The target is elongation factor 1-beta from Archaea, and the sequence shown may be one domain of it.

Target sequence: MCVQSVVLRDHKGGMIMGDVAVHVRIMPESTDVDMNAVLEKVKEILGDKLKNAEIKPFVFGLKVVEAIFVVPDEEGVLDQEVEKLSKINGIQNVEVLEVSLV

Starting binder, a 91-residue minibinder: NEFNKILEKIFKKYYKYLRKAAKKAAAKAGGGGAQQQQQQQAQAALEQITPMYKIAKKIIDKAMKNGNEAEAKSIIKELQSYFAKYLRSIL

Co-folded model of the target and the binder:
């Protein structure tokens, strides 16, 4: 099936319009970072977009926040949300683990 | 300190291995399906080991400042195990 040769337009003008579910892991820069405060900031930033968030153990005695949120499948929207999360005080990086159409 | 040198050697070794794995996967990616997924996993692993190295270094520096050499050794071992896990997942 040659559907890919027809995907010449941006995702707004394409044949599929909808939302994406994004699973992220938010890693602190050290063990001293208060991950409960990070979790509250994640809830504040994402608001109603947030579907699930929890603090999970990780390596080196670190804890991380893993979150699932939903945004429109539009150019730059996912990246904007990830950038907002990455700017939370005390965060080393945000890793996108999975992106799924919903 | 001495642990920073060890950590850097581990990071450089696994970065090199992952880069080789990513190049090999890219050469096969024309097959689609599982080959494409393997390439994407290899590239993601390559991008993730740098922040893990940075975090491990900070924790080791803090441990050594507190005189906790045993913790520094444990973190190095754990990082190497985690890097090996990344490499294994794409081979």
């Amino acid at each position: 099936m040659c559907v890919q040769s027809v995907v010449l337009r941006d995702h707004k003008g394409g044949m599929i319009m909808g939302d994406v579910a994004v699973h992220v892991r938010i890693m602190p820069e050290s063990t001293d970072v208060d991950m409960n405060a990070v979790l509250e900031k994640v809830k504040e930033i994402l608001g109603d977009k947030l579907k699930n968030a929890e603090i999970k153990p990780f390596v080196f005695g670190l804890k991380v926040v893993e979150a699932i949120f939903v945004v429109p499948d539009e150019e730059g929207v996912l990246d904007q949300e990830v950038e907002k999360l990455s700017k939370i005080n005390g965060i080393q990086n945000v890793e996108v683990l999975e992106v799924s159409l919903v | 300190n001495e642990f920073n040198k060890i950590l850097e050697k581990i990071f450089k070794k696994y970065y090199k291995y992952l880069r080789k794995a990513a190049k090999k996967a890219a050469a096969k990616a024309g097959g689609g399906g599982a080959q494409q997924q393997q390439q994407q996993q290899a590239q993601a692993a390559l991008e993730q080991i740098t922040p893990m190295y940075k975090i491990a270094k900070k924790i080791i520096d803090k441990a050594m400042k507190n005189g906790n050499e045993a913790e520094a050794k444990s973190i190095i071992k754990e990082l190497q195990s985690y890097f090996a896990k990344y490499l294994r997942s794409i081979l």

The structures here, and every statement about better or worse binding, are computed: they are presumably reasonable guesses from a structure prediction model, and nothing has been measured.

Problem, trial 1. The mutation is Lys58Arg, in the binder's helix 2. In the starting design, Lys58 only grazes the target's Glu29 and Gln92. True or false: relative to the best design so far, Lys58Arg would be predicted to favor binding to the target.

Solution. True; predicted binding is plainly better, and Arg58 is carried forward. The new side chain hydrogen-bonds to the backbone of the target's Glu29, lies against that residue, and hydrogen-bonds to Gln92. Both side chains are positively charged, so the likely advantage is arginine's larger, flatter end group, which can form more hydrogen bonds than lysine's single amine.

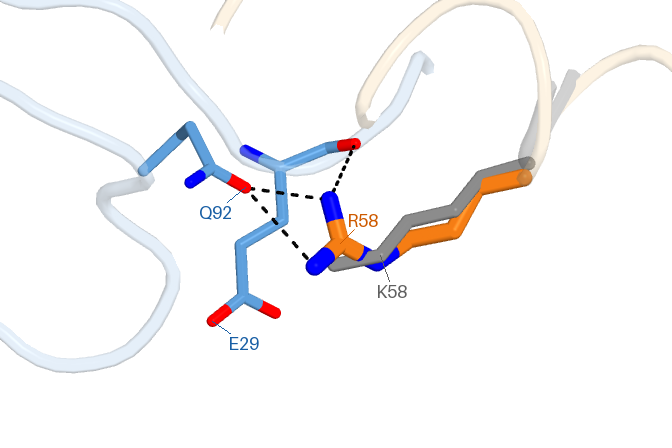
Close-up of Lys58Arg, with the old side chain in gray, the new one in orange, and the target's Glu29 and Gln92 in blue. Only one of the repeated predictions is pictured each time, with dashes for its possible hydrogen bonds; a bond that most other predictions lack is treated as absent in the text.

Problem, trial 2. The mutation is Glu71Arg, in the binder's helix 3. Glu71 has no steady contact with the target. Is predicted binding gained or reduced with Glu71Arg?

Solution. Gained, by a clear margin, and Arg71 joins the best design so far. Its side chain now hydrogen-bonds to the backbone of the target's Phe60. A plausible reason is that a long side chain rich in hydrogen-bonding groups gives this position a role at the interface that it lacked.

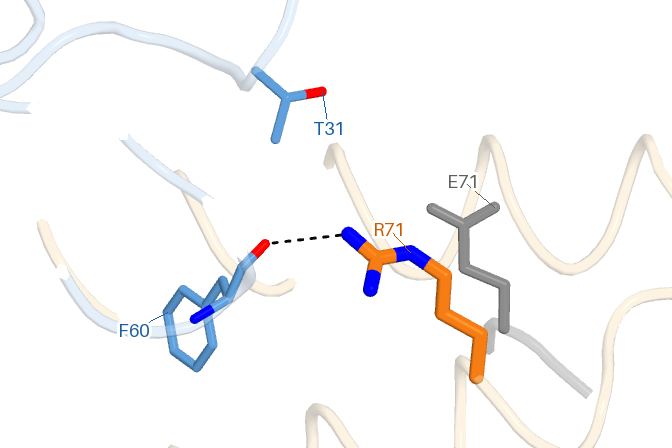
Close-up of Glu71Arg with the target's Thr31 and Phe60.

Problem, trial 3. Two mutations are made together: Ile55Met in helix 2 and Arg71Tyr in helix 3. Ile55 packs against the target's Met27, Leu62 and Gln92, while Arg71 holds its hydrogen bond to the backbone of Phe60. What is predicted to happen to binding if we go with this pair?

Solution. It gets much weaker, and the best design so far stays as it was. The model no longer settles on a dependable placement for the binder, so no new contacts can be read. Methionine is more flexible than isoleucine, and tyrosine lacks arginine's charge; either change could hurt, and the trial cannot separate them.

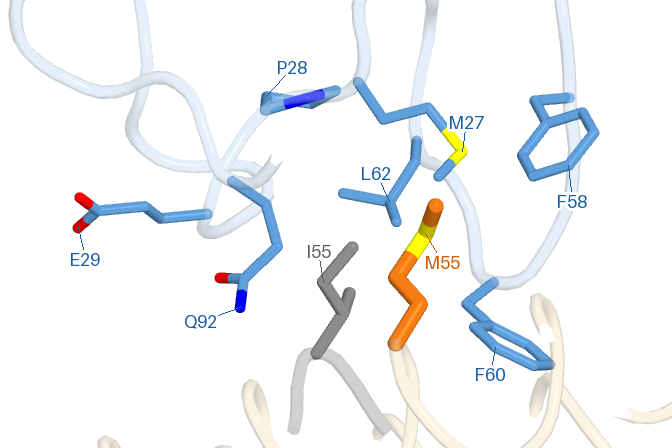
Close-up of Ile55Met with the target's Met27, Pro28, Glu29, Phe58, Phe60, Leu62 and Gln92.

Problem, trial 4. The mutations are Arg58His in helix 2 and Tyr82Arg in helix 3. Arg58 hydrogen-bonds to Gln92 and to the backbone of Glu29, and also packs on Glu29. Tyr82 rests against the target's Phe58 and Val59. Is binding to the target predicted to be enhanced by this double variant?

Solution. No, it is strongly diminished, and neither mutation is kept. Again the predicted placement is too uncertain to give contacts. Histidine is shorter than arginine, and arginine puts a charge where an aromatic ring had met nonpolar side chains. Both are reasonable suspects, but the blame cannot be divided.

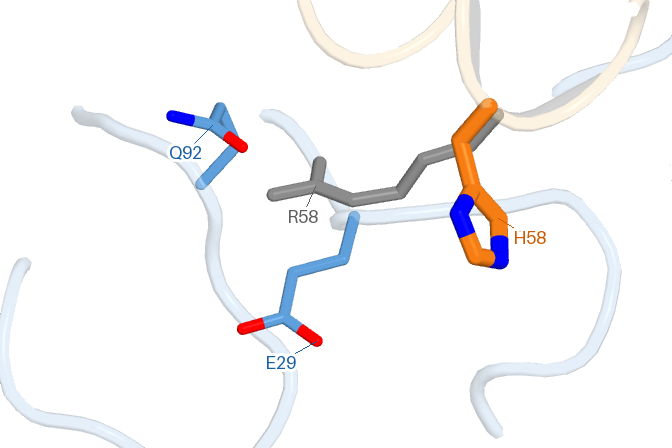
Close-up of Arg58His, the variant laid onto the earlier design's pose, with the target's Glu29 and Gln92.

Problem, trial 5. The mutation is Arg71Asp, in helix 3. Arg71 hydrogen-bonds to the backbone of the target's Phe60. True or false: relative to the best design so far, Arg71Asp would be predicted to favor binding.

Solution. False; it is predicted to disfavor binding, by a clear margin, and Arg71 stays. Asp71 makes no steady contact with the target, although the binder's Ile59 gains packing on Leu62. Aspartate is much shorter than arginine, so the likely cost is the lost hydrogen bond to Phe60.

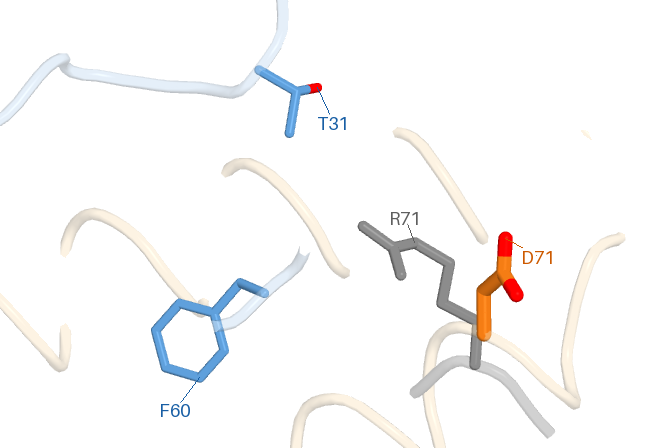
Close-up of Arg71Asp with the target's Thr31 and Phe60.

Problem, trial 6. The mutation is Arg58Lys, in helix 2, which puts back the starting residue with Arg71 now present. Arg58 hydrogen-bonds to Gln92 and to the backbone of Glu29, and packs on Glu29. Is predicted binding gained or reduced with Arg58Lys?

Solution. Reduced, and by a large amount, so Arg58 is retained. Lys58 merely grazes Glu29. Nearby, Lys54 loses its packing on Gln92 and Ile55 its packing on Met27, while Met52 gains contact with Met27. Since the positive charge is unchanged, the loss probably reflects arginine's richer hydrogen bonding.

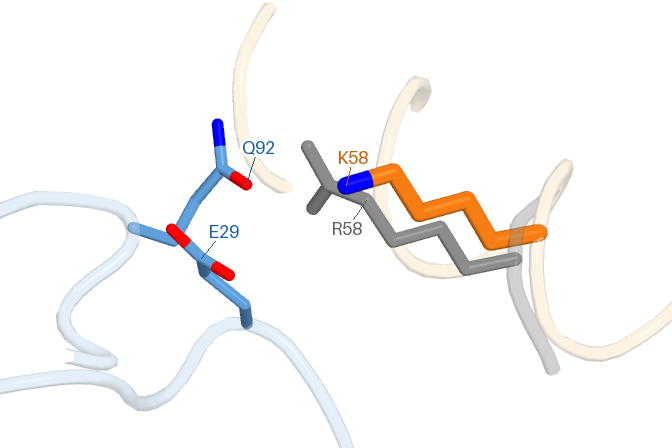
Close-up of Arg58Lys with the target's Glu29 and Gln92.

Problem, trial 7. The mutations are Gln37Arg and Pro51Ala, both in helix 2. Gln37 has no steady contact with the target; Pro51 packs on the target's Asn93. What is predicted to happen to binding if we go with both?

Solution. It improves by a large margin, and both mutations are carried forward. Arg37 still makes no steady contact, and Ala51 still packs on Asn93. Gln48 gains packing on Met27, but Ile55 loses contact with Met27 and Tyr82 with Phe58. These mixed shifts do not explain so large a gain. Alanine generally suits a helix better than proline, which may help, but the two mutations were never tried apart.

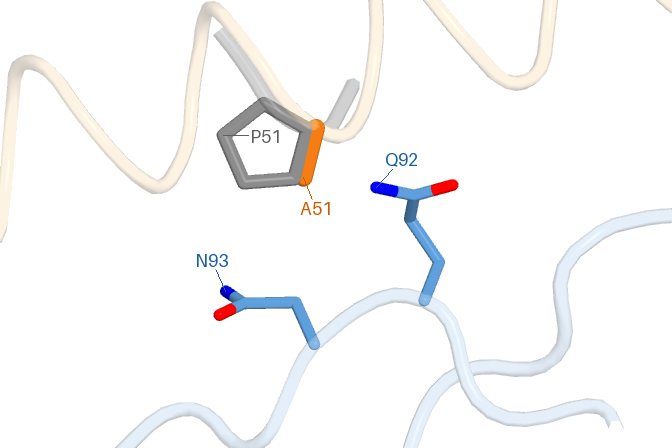
Close-up of Pro51Ala with the target's Gln92 and Asn93.

Problem, trial 8. The mutations are Lys62Gln in helix 2 and Glu78Tyr in helix 3. Lys62 forms a salt bridge with the target's Asp32, and Glu78 packs on Phe60. Is binding predicted to be enhanced by this double variant?

Solution. No, it is greatly diminished, and the best design so far is unchanged. Gln62 has no steady contact, while Tyr78 packs on both Val59 and Phe60. The added aromatic contact does not rescue the variant. Glutamine is uncharged and cannot replace the salt bridge, which may account for part of the loss, though Glu78Tyr could also contribute.

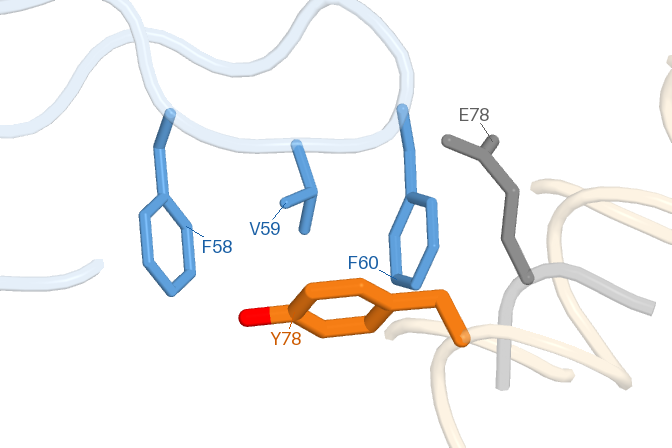
Close-up of Glu78Tyr with the target's Phe58, Val59 and Phe60.

Problem, trial 9. The mutations are Ala51Lys and Lys54Leu, both in helix 2. Ala51 packs on the target's Asn93, and Lys54 packs on Gln92. True or false: relative to the best design so far, this pair would be predicted to favor binding.

Solution. False; it is predicted to disfavor binding strongly, and neither mutation is kept. Lys51 still packs on Asn93, but Leu54 has no steady contact. Gln48 also loses its packing on Met27 and all its contact with Glu95. A bulky lysine in place of small alanine may crowd this stretch, though the leucine could share the blame.

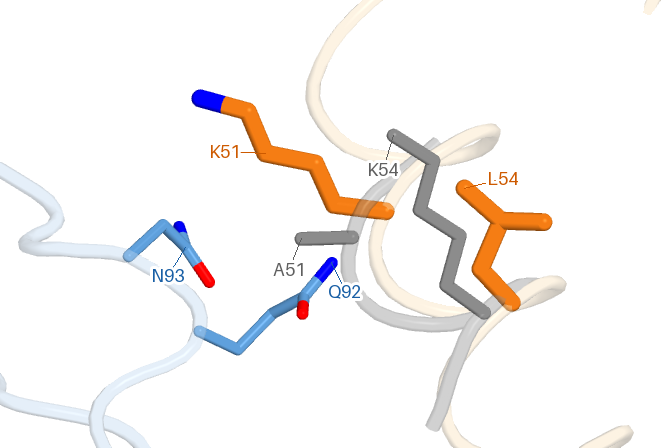
Close-up of Ala51Lys and Lys54Leu with the target's Gln92 and Asn93.

Problem, trial 10. The mutations are Lys54Glu and Arg58Leu, in helix 2. Lys54 packs on Gln92; Arg58 hydrogen-bonds to Gln92 and to the backbone of Glu29, against which it also packs. Is predicted binding gained or reduced with this pair?

Solution. Reduced, by a wide margin, so Lys54 and Arg58 remain. Glu54 does form a hydrogen bond to Gln92, but Leu58 just brushes Glu29. Leucine's nonpolar side chain cannot hydrogen-bond, which probably matters here; how much Lys54Glu adds to the loss is unresolved.

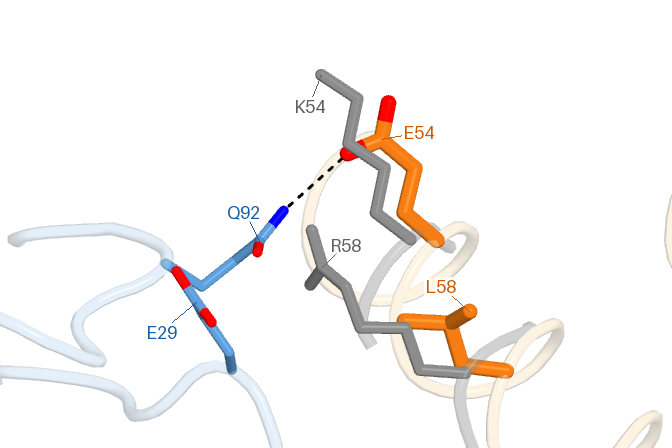
Close-up of Arg58Leu and Lys54Glu with the target's Glu29 and Gln92.

Problem, trial 11. The mutation is Ile55Leu, in helix 2. Ile55 packs on the target's Glu29, Phe60, Leu62 and Gln92. What is predicted to happen to binding if we go with Ile55Leu?

Solution. It gets much weaker, and Ile55 stays. Leu55 touches the same four residues, and the backbone of Ala51 gains a hydrogen bond to Gln92. Yet three neighboring contacts disappear: Gln48 with Met27, Ala51 with Asn93, and Lys54 with Gln92. The two side chains are equally greasy and equal in size but branch differently, so a poorer fit is the likelier reason.

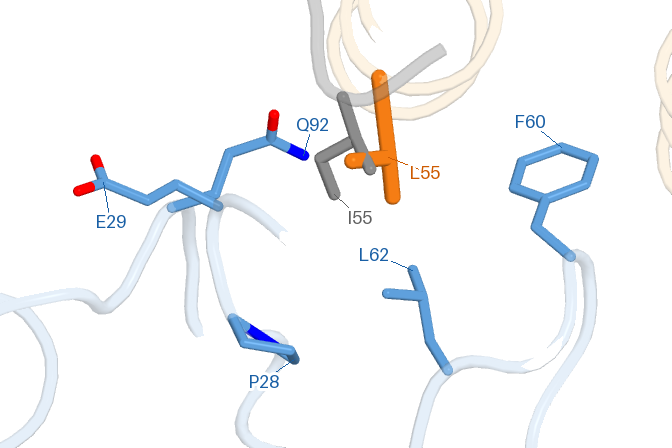
Close-up of Ile55Leu with the target's Pro28, Glu29, Phe60, Leu62 and Gln92.

Problem, trial 12. The mutation is Ala51Glu, in helix 2. Ala51 packs on the target's Asn93. Is binding predicted to be enhanced by the Ala51Glu variant?

Solution. No, it is plainly diminished, and Ala51 is kept. Glu51 gains a hydrogen bond to Gln92 and still packs on Asn93. Around it, however, Gln48 loses Met27, Lys54 loses Gln92, and Ile55 trades Glu29 for Met27. The larger, charged side chain may disturb its neighbors by more than its new hydrogen bond repays.

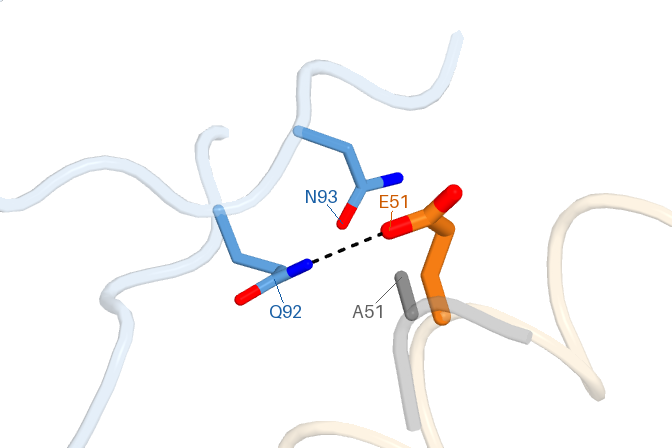
Close-up of Ala51Glu with the target's Gln92 and Asn93.

Problem, trial 13. The mutations are Glu47Arg in helix 2 and Tyr82Asn in helix 3. Glu47 grazes the target's Asn93, and Tyr82 now makes only light contact with Phe58 and Val59. True or false: relative to the best design so far, this pair would be predicted to favor binding.

Solution. False; a large loss is predicted, and both mutations are dropped. Arg47 gains a hydrogen bond to Asn93, while Asn82 still makes light contact with Phe58 and Val59. Gln48 loses Met27, and Arg58 no longer packs on Glu29. Asparagine is small and polar, a weaker partner for nonpolar residues than tyrosine's ring, but this trial cannot show which mutation does the damage.

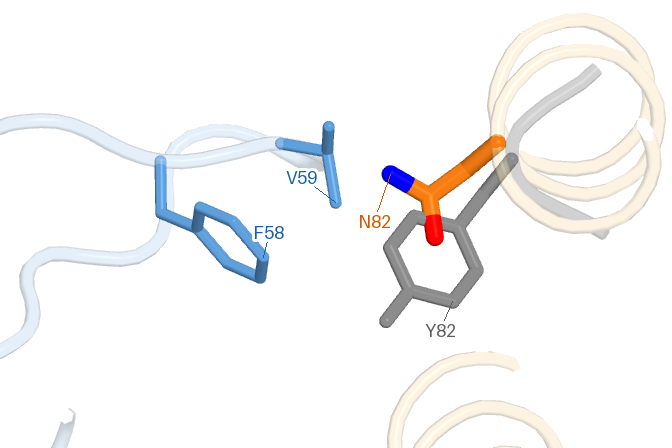
Close-up of Tyr82Asn with the target's Phe58 and Val59.

Problem, trial 14. The mutations are Gln48Thr and Ile59Val, in helix 2. Gln48 packs on Met27 and Glu95 and hydrogen-bonds to Asn93 and Glu95. Ile59 packs on Phe60. Is predicted binding gained or reduced with this pair?

Solution. Reduced, by a clear margin; the best design so far stands. Thr48 only skims Asn93 and Glu95, and Val59 does the same with Thr31 and Phe60. Met52 gains contact with Met27, and Tyr82 with Phe58. Both new side chains are shorter than the old, which fits the thinner contacts, but their separate effects are unknown.

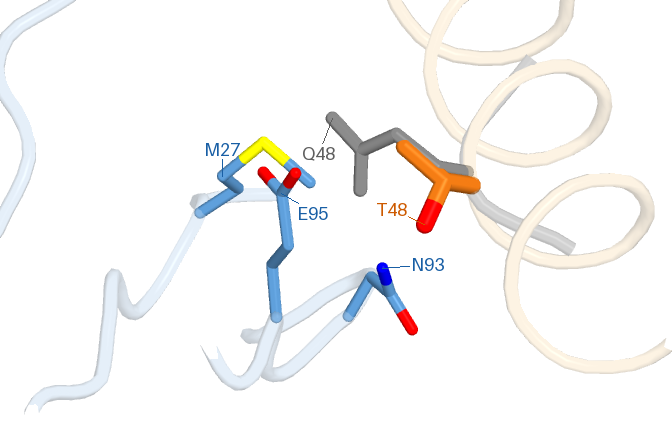
Close-up of Gln48Thr with the target's Met27, Asn93 and Glu95.

Problem, trial 15. Gln48Thr appears again, now with Lys20Arg in helix 1. Gln48 has the contacts just described; Lys20 has no steady contact with the target. What is predicted to happen to binding if we go with this pair?

Solution. It becomes plainly weaker, and neither mutation is adopted. Thr48 packs on Glu95 but loses the hydrogen bonds and the contact with Met27. Arg20 remains without steady contact, and Tyr82 gains packing on Phe58. Threonine's shorter reach is the likelier cause, though Lys20Arg is not cleared.

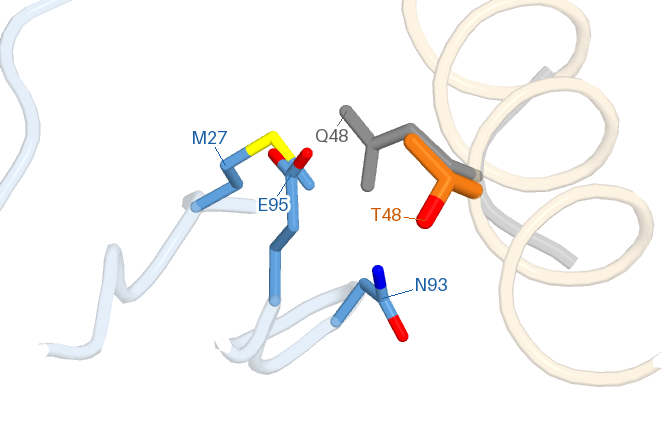
Close-up of Gln48Thr, from the variant that also carries Lys20Arg, with the target's Met27, Asn93 and Glu95.

Problem, trial 16. The mutation is Tyr86Arg, in helix 3. Tyr86 grazes the target's Glu95. Is binding predicted to be enhanced by the Tyr86Arg variant?

Solution. No, it is clearly diminished, and Tyr86 stays. Arg86 does form a salt bridge with Glu95, a pairing of opposite charges that looks helpful by itself. Meanwhile Ile55 gains contact with Met27 and Gln48 loses it. The contacts do not explain the loss.

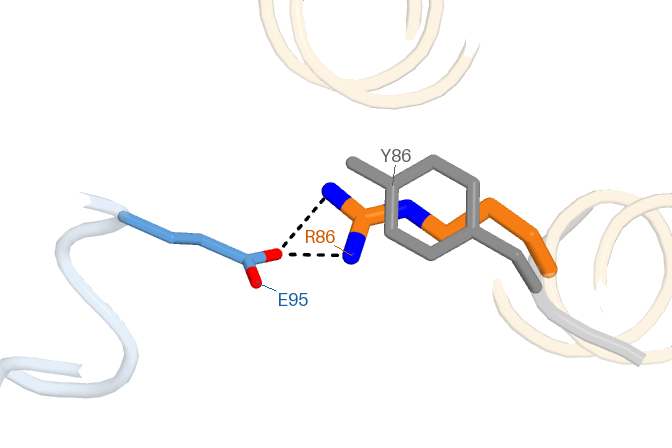
Close-up of Tyr86Arg with the target's Glu95.

Problem, trial 17. The mutation is Gln48Glu, in helix 2. Gln48 packs on Met27 and Glu95 and hydrogen-bonds to Asn93 and Glu95. True or false: relative to the best design so far, Gln48Glu would be predicted to favor binding.

Solution. False; it is predicted to disfavor binding strongly, and Gln48 is retained. Glu48 keeps a hydrogen bond to Asn93 and still packs on Glu95, but loses its hydrogen bond there. Met52 gains contact with Met27, and Tyr82 with Phe58. The likely trouble is repulsion between two negative charges, the binder's Glu48 and the target's Glu95.

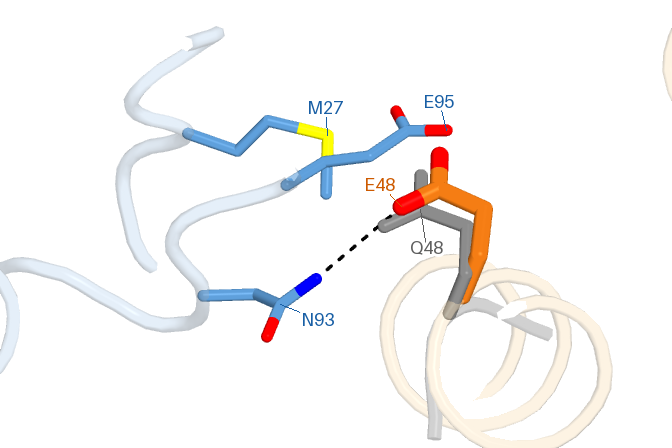
Close-up of Gln48Glu with the target's Met27, Asn93 and Glu95.

Problem, trial 18. The mutation is Lys54Asn, in helix 2. Lys54 packs on the target's Gln92. Is predicted binding gained or reduced with Lys54Asn?

Solution. Reduced, by a clear margin, so Lys54 remains. Asn54 makes only slight contact with Gln92. Asparagine is much shorter than lysine, and the lost reach probably explains the thinner contact.

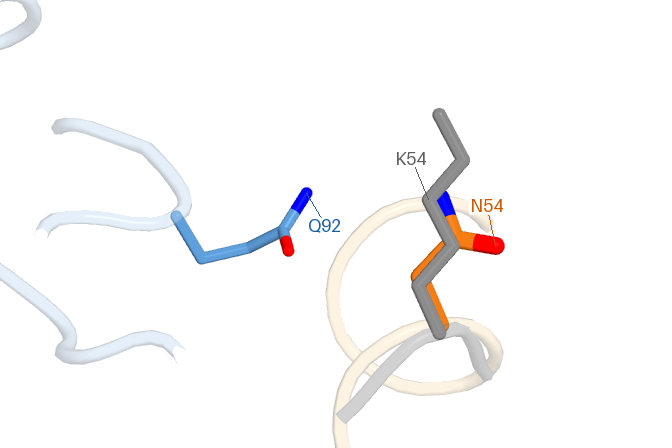
Close-up of Lys54Asn with the target's Gln92.

Problem, trial 19. The mutations are Ala56Ser and Arg58Ala, in helix 2. Ala56 packs on the target's Phe60. Arg58 hydrogen-bonds to Gln92 and to the backbone of Glu29, and packs on Glu29. What is predicted to happen to binding if we go with both?

Solution. It gets plainly weaker, and neither mutation is kept. Ser56 still packs on Phe60, but Ala58 barely reaches Glu29. Alanine's tiny side chain cannot form arginine's hydrogen bonds, a probable reason for the loss, although Ala56Ser may contribute.

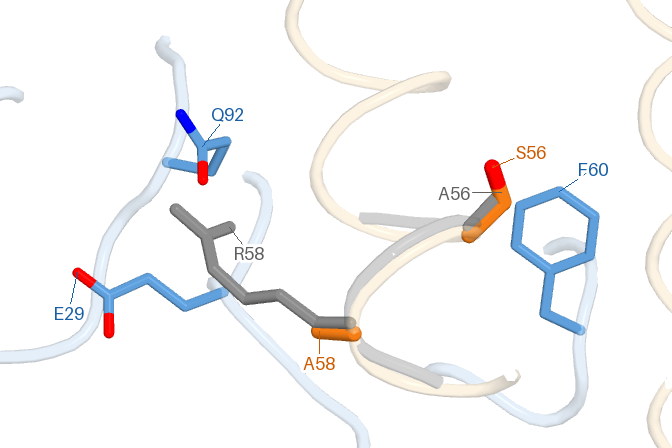
Close-up of Arg58Ala and Ala56Ser with the target's Glu29, Phe60 and Gln92.

The best design overall is the one reached in trial 7. It carries Gln37Arg, Pro51Ala, Lys58Arg and Glu71Arg, and is predicted to bind far better than the starting design.

Final binder: NEFNKILEKIFKKYYKYLRKAAKKAAAKAGGGGAQQRQQQQAQAALEQITAMYKIAKRIIDKAMKNGNEARAKSIIKELQSYFAKYLRSIL

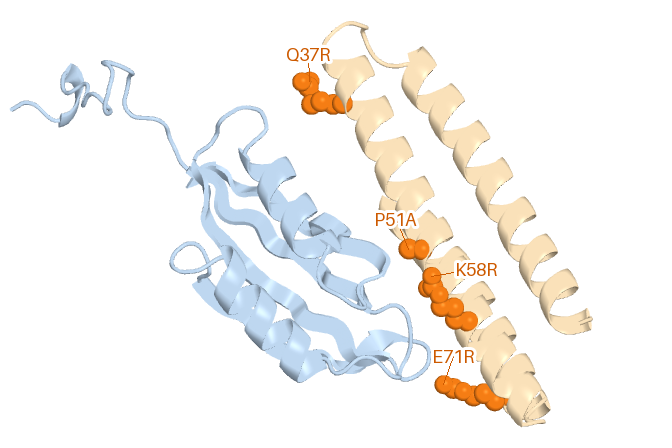
The whole final complex, with the target in pale blue, the binder in pale orange, and the side chains that differ from the start as orange spheres.

What does this target want from a binder? The predictions favor a helix 2 that lays a nonpolar face on the target, flanked by well-placed polar and charged side chains, with helix 3 adding support around Phe60.

The clearest preference is arginine at position 58, where it reaches Glu29 and Gln92. Lysine there is worse when tested alone, and variants with histidine, leucine or alanine also lose, each alongside another mutation. At position 71, arginine is favored over both glutamate and aspartate, apparently for its hydrogen bond to the backbone of Phe60.

Position 55 calls for isoleucine: even leucine, with the same direct contacts, is predicted to be much worse. Met52, Ala56, Ile59, Ile75 and Leu79 surround Phe60 with mostly nonpolar side chains. Of these, only Ala56 and Ile59 were varied, always with a second mutation, so their individual worth is uncertain.

Position 48 favors glutamine, long and uncharged; glutamate puts a negative charge near Glu95, and threonine loses in both of its pairings. Position 51 favors a small alanine over glutamate, and probably over lysine. Alanine's advantage over proline is tied up with Gln37Arg. Position 54 favors lysine over asparagine, with leucine and glutamate also losing in company. Keeping Lys62 opposite Asp32 and an aromatic ring at position 82 looks prudent, though neither was tested alone.

The predictions advise against shortening the side chains that reach the target's polar groups, placing acids near Glu95, and assuming that one new contact means better binding. Glu51 and Arg86 each gained an attractive interaction, and both variants were still predicted to be worse.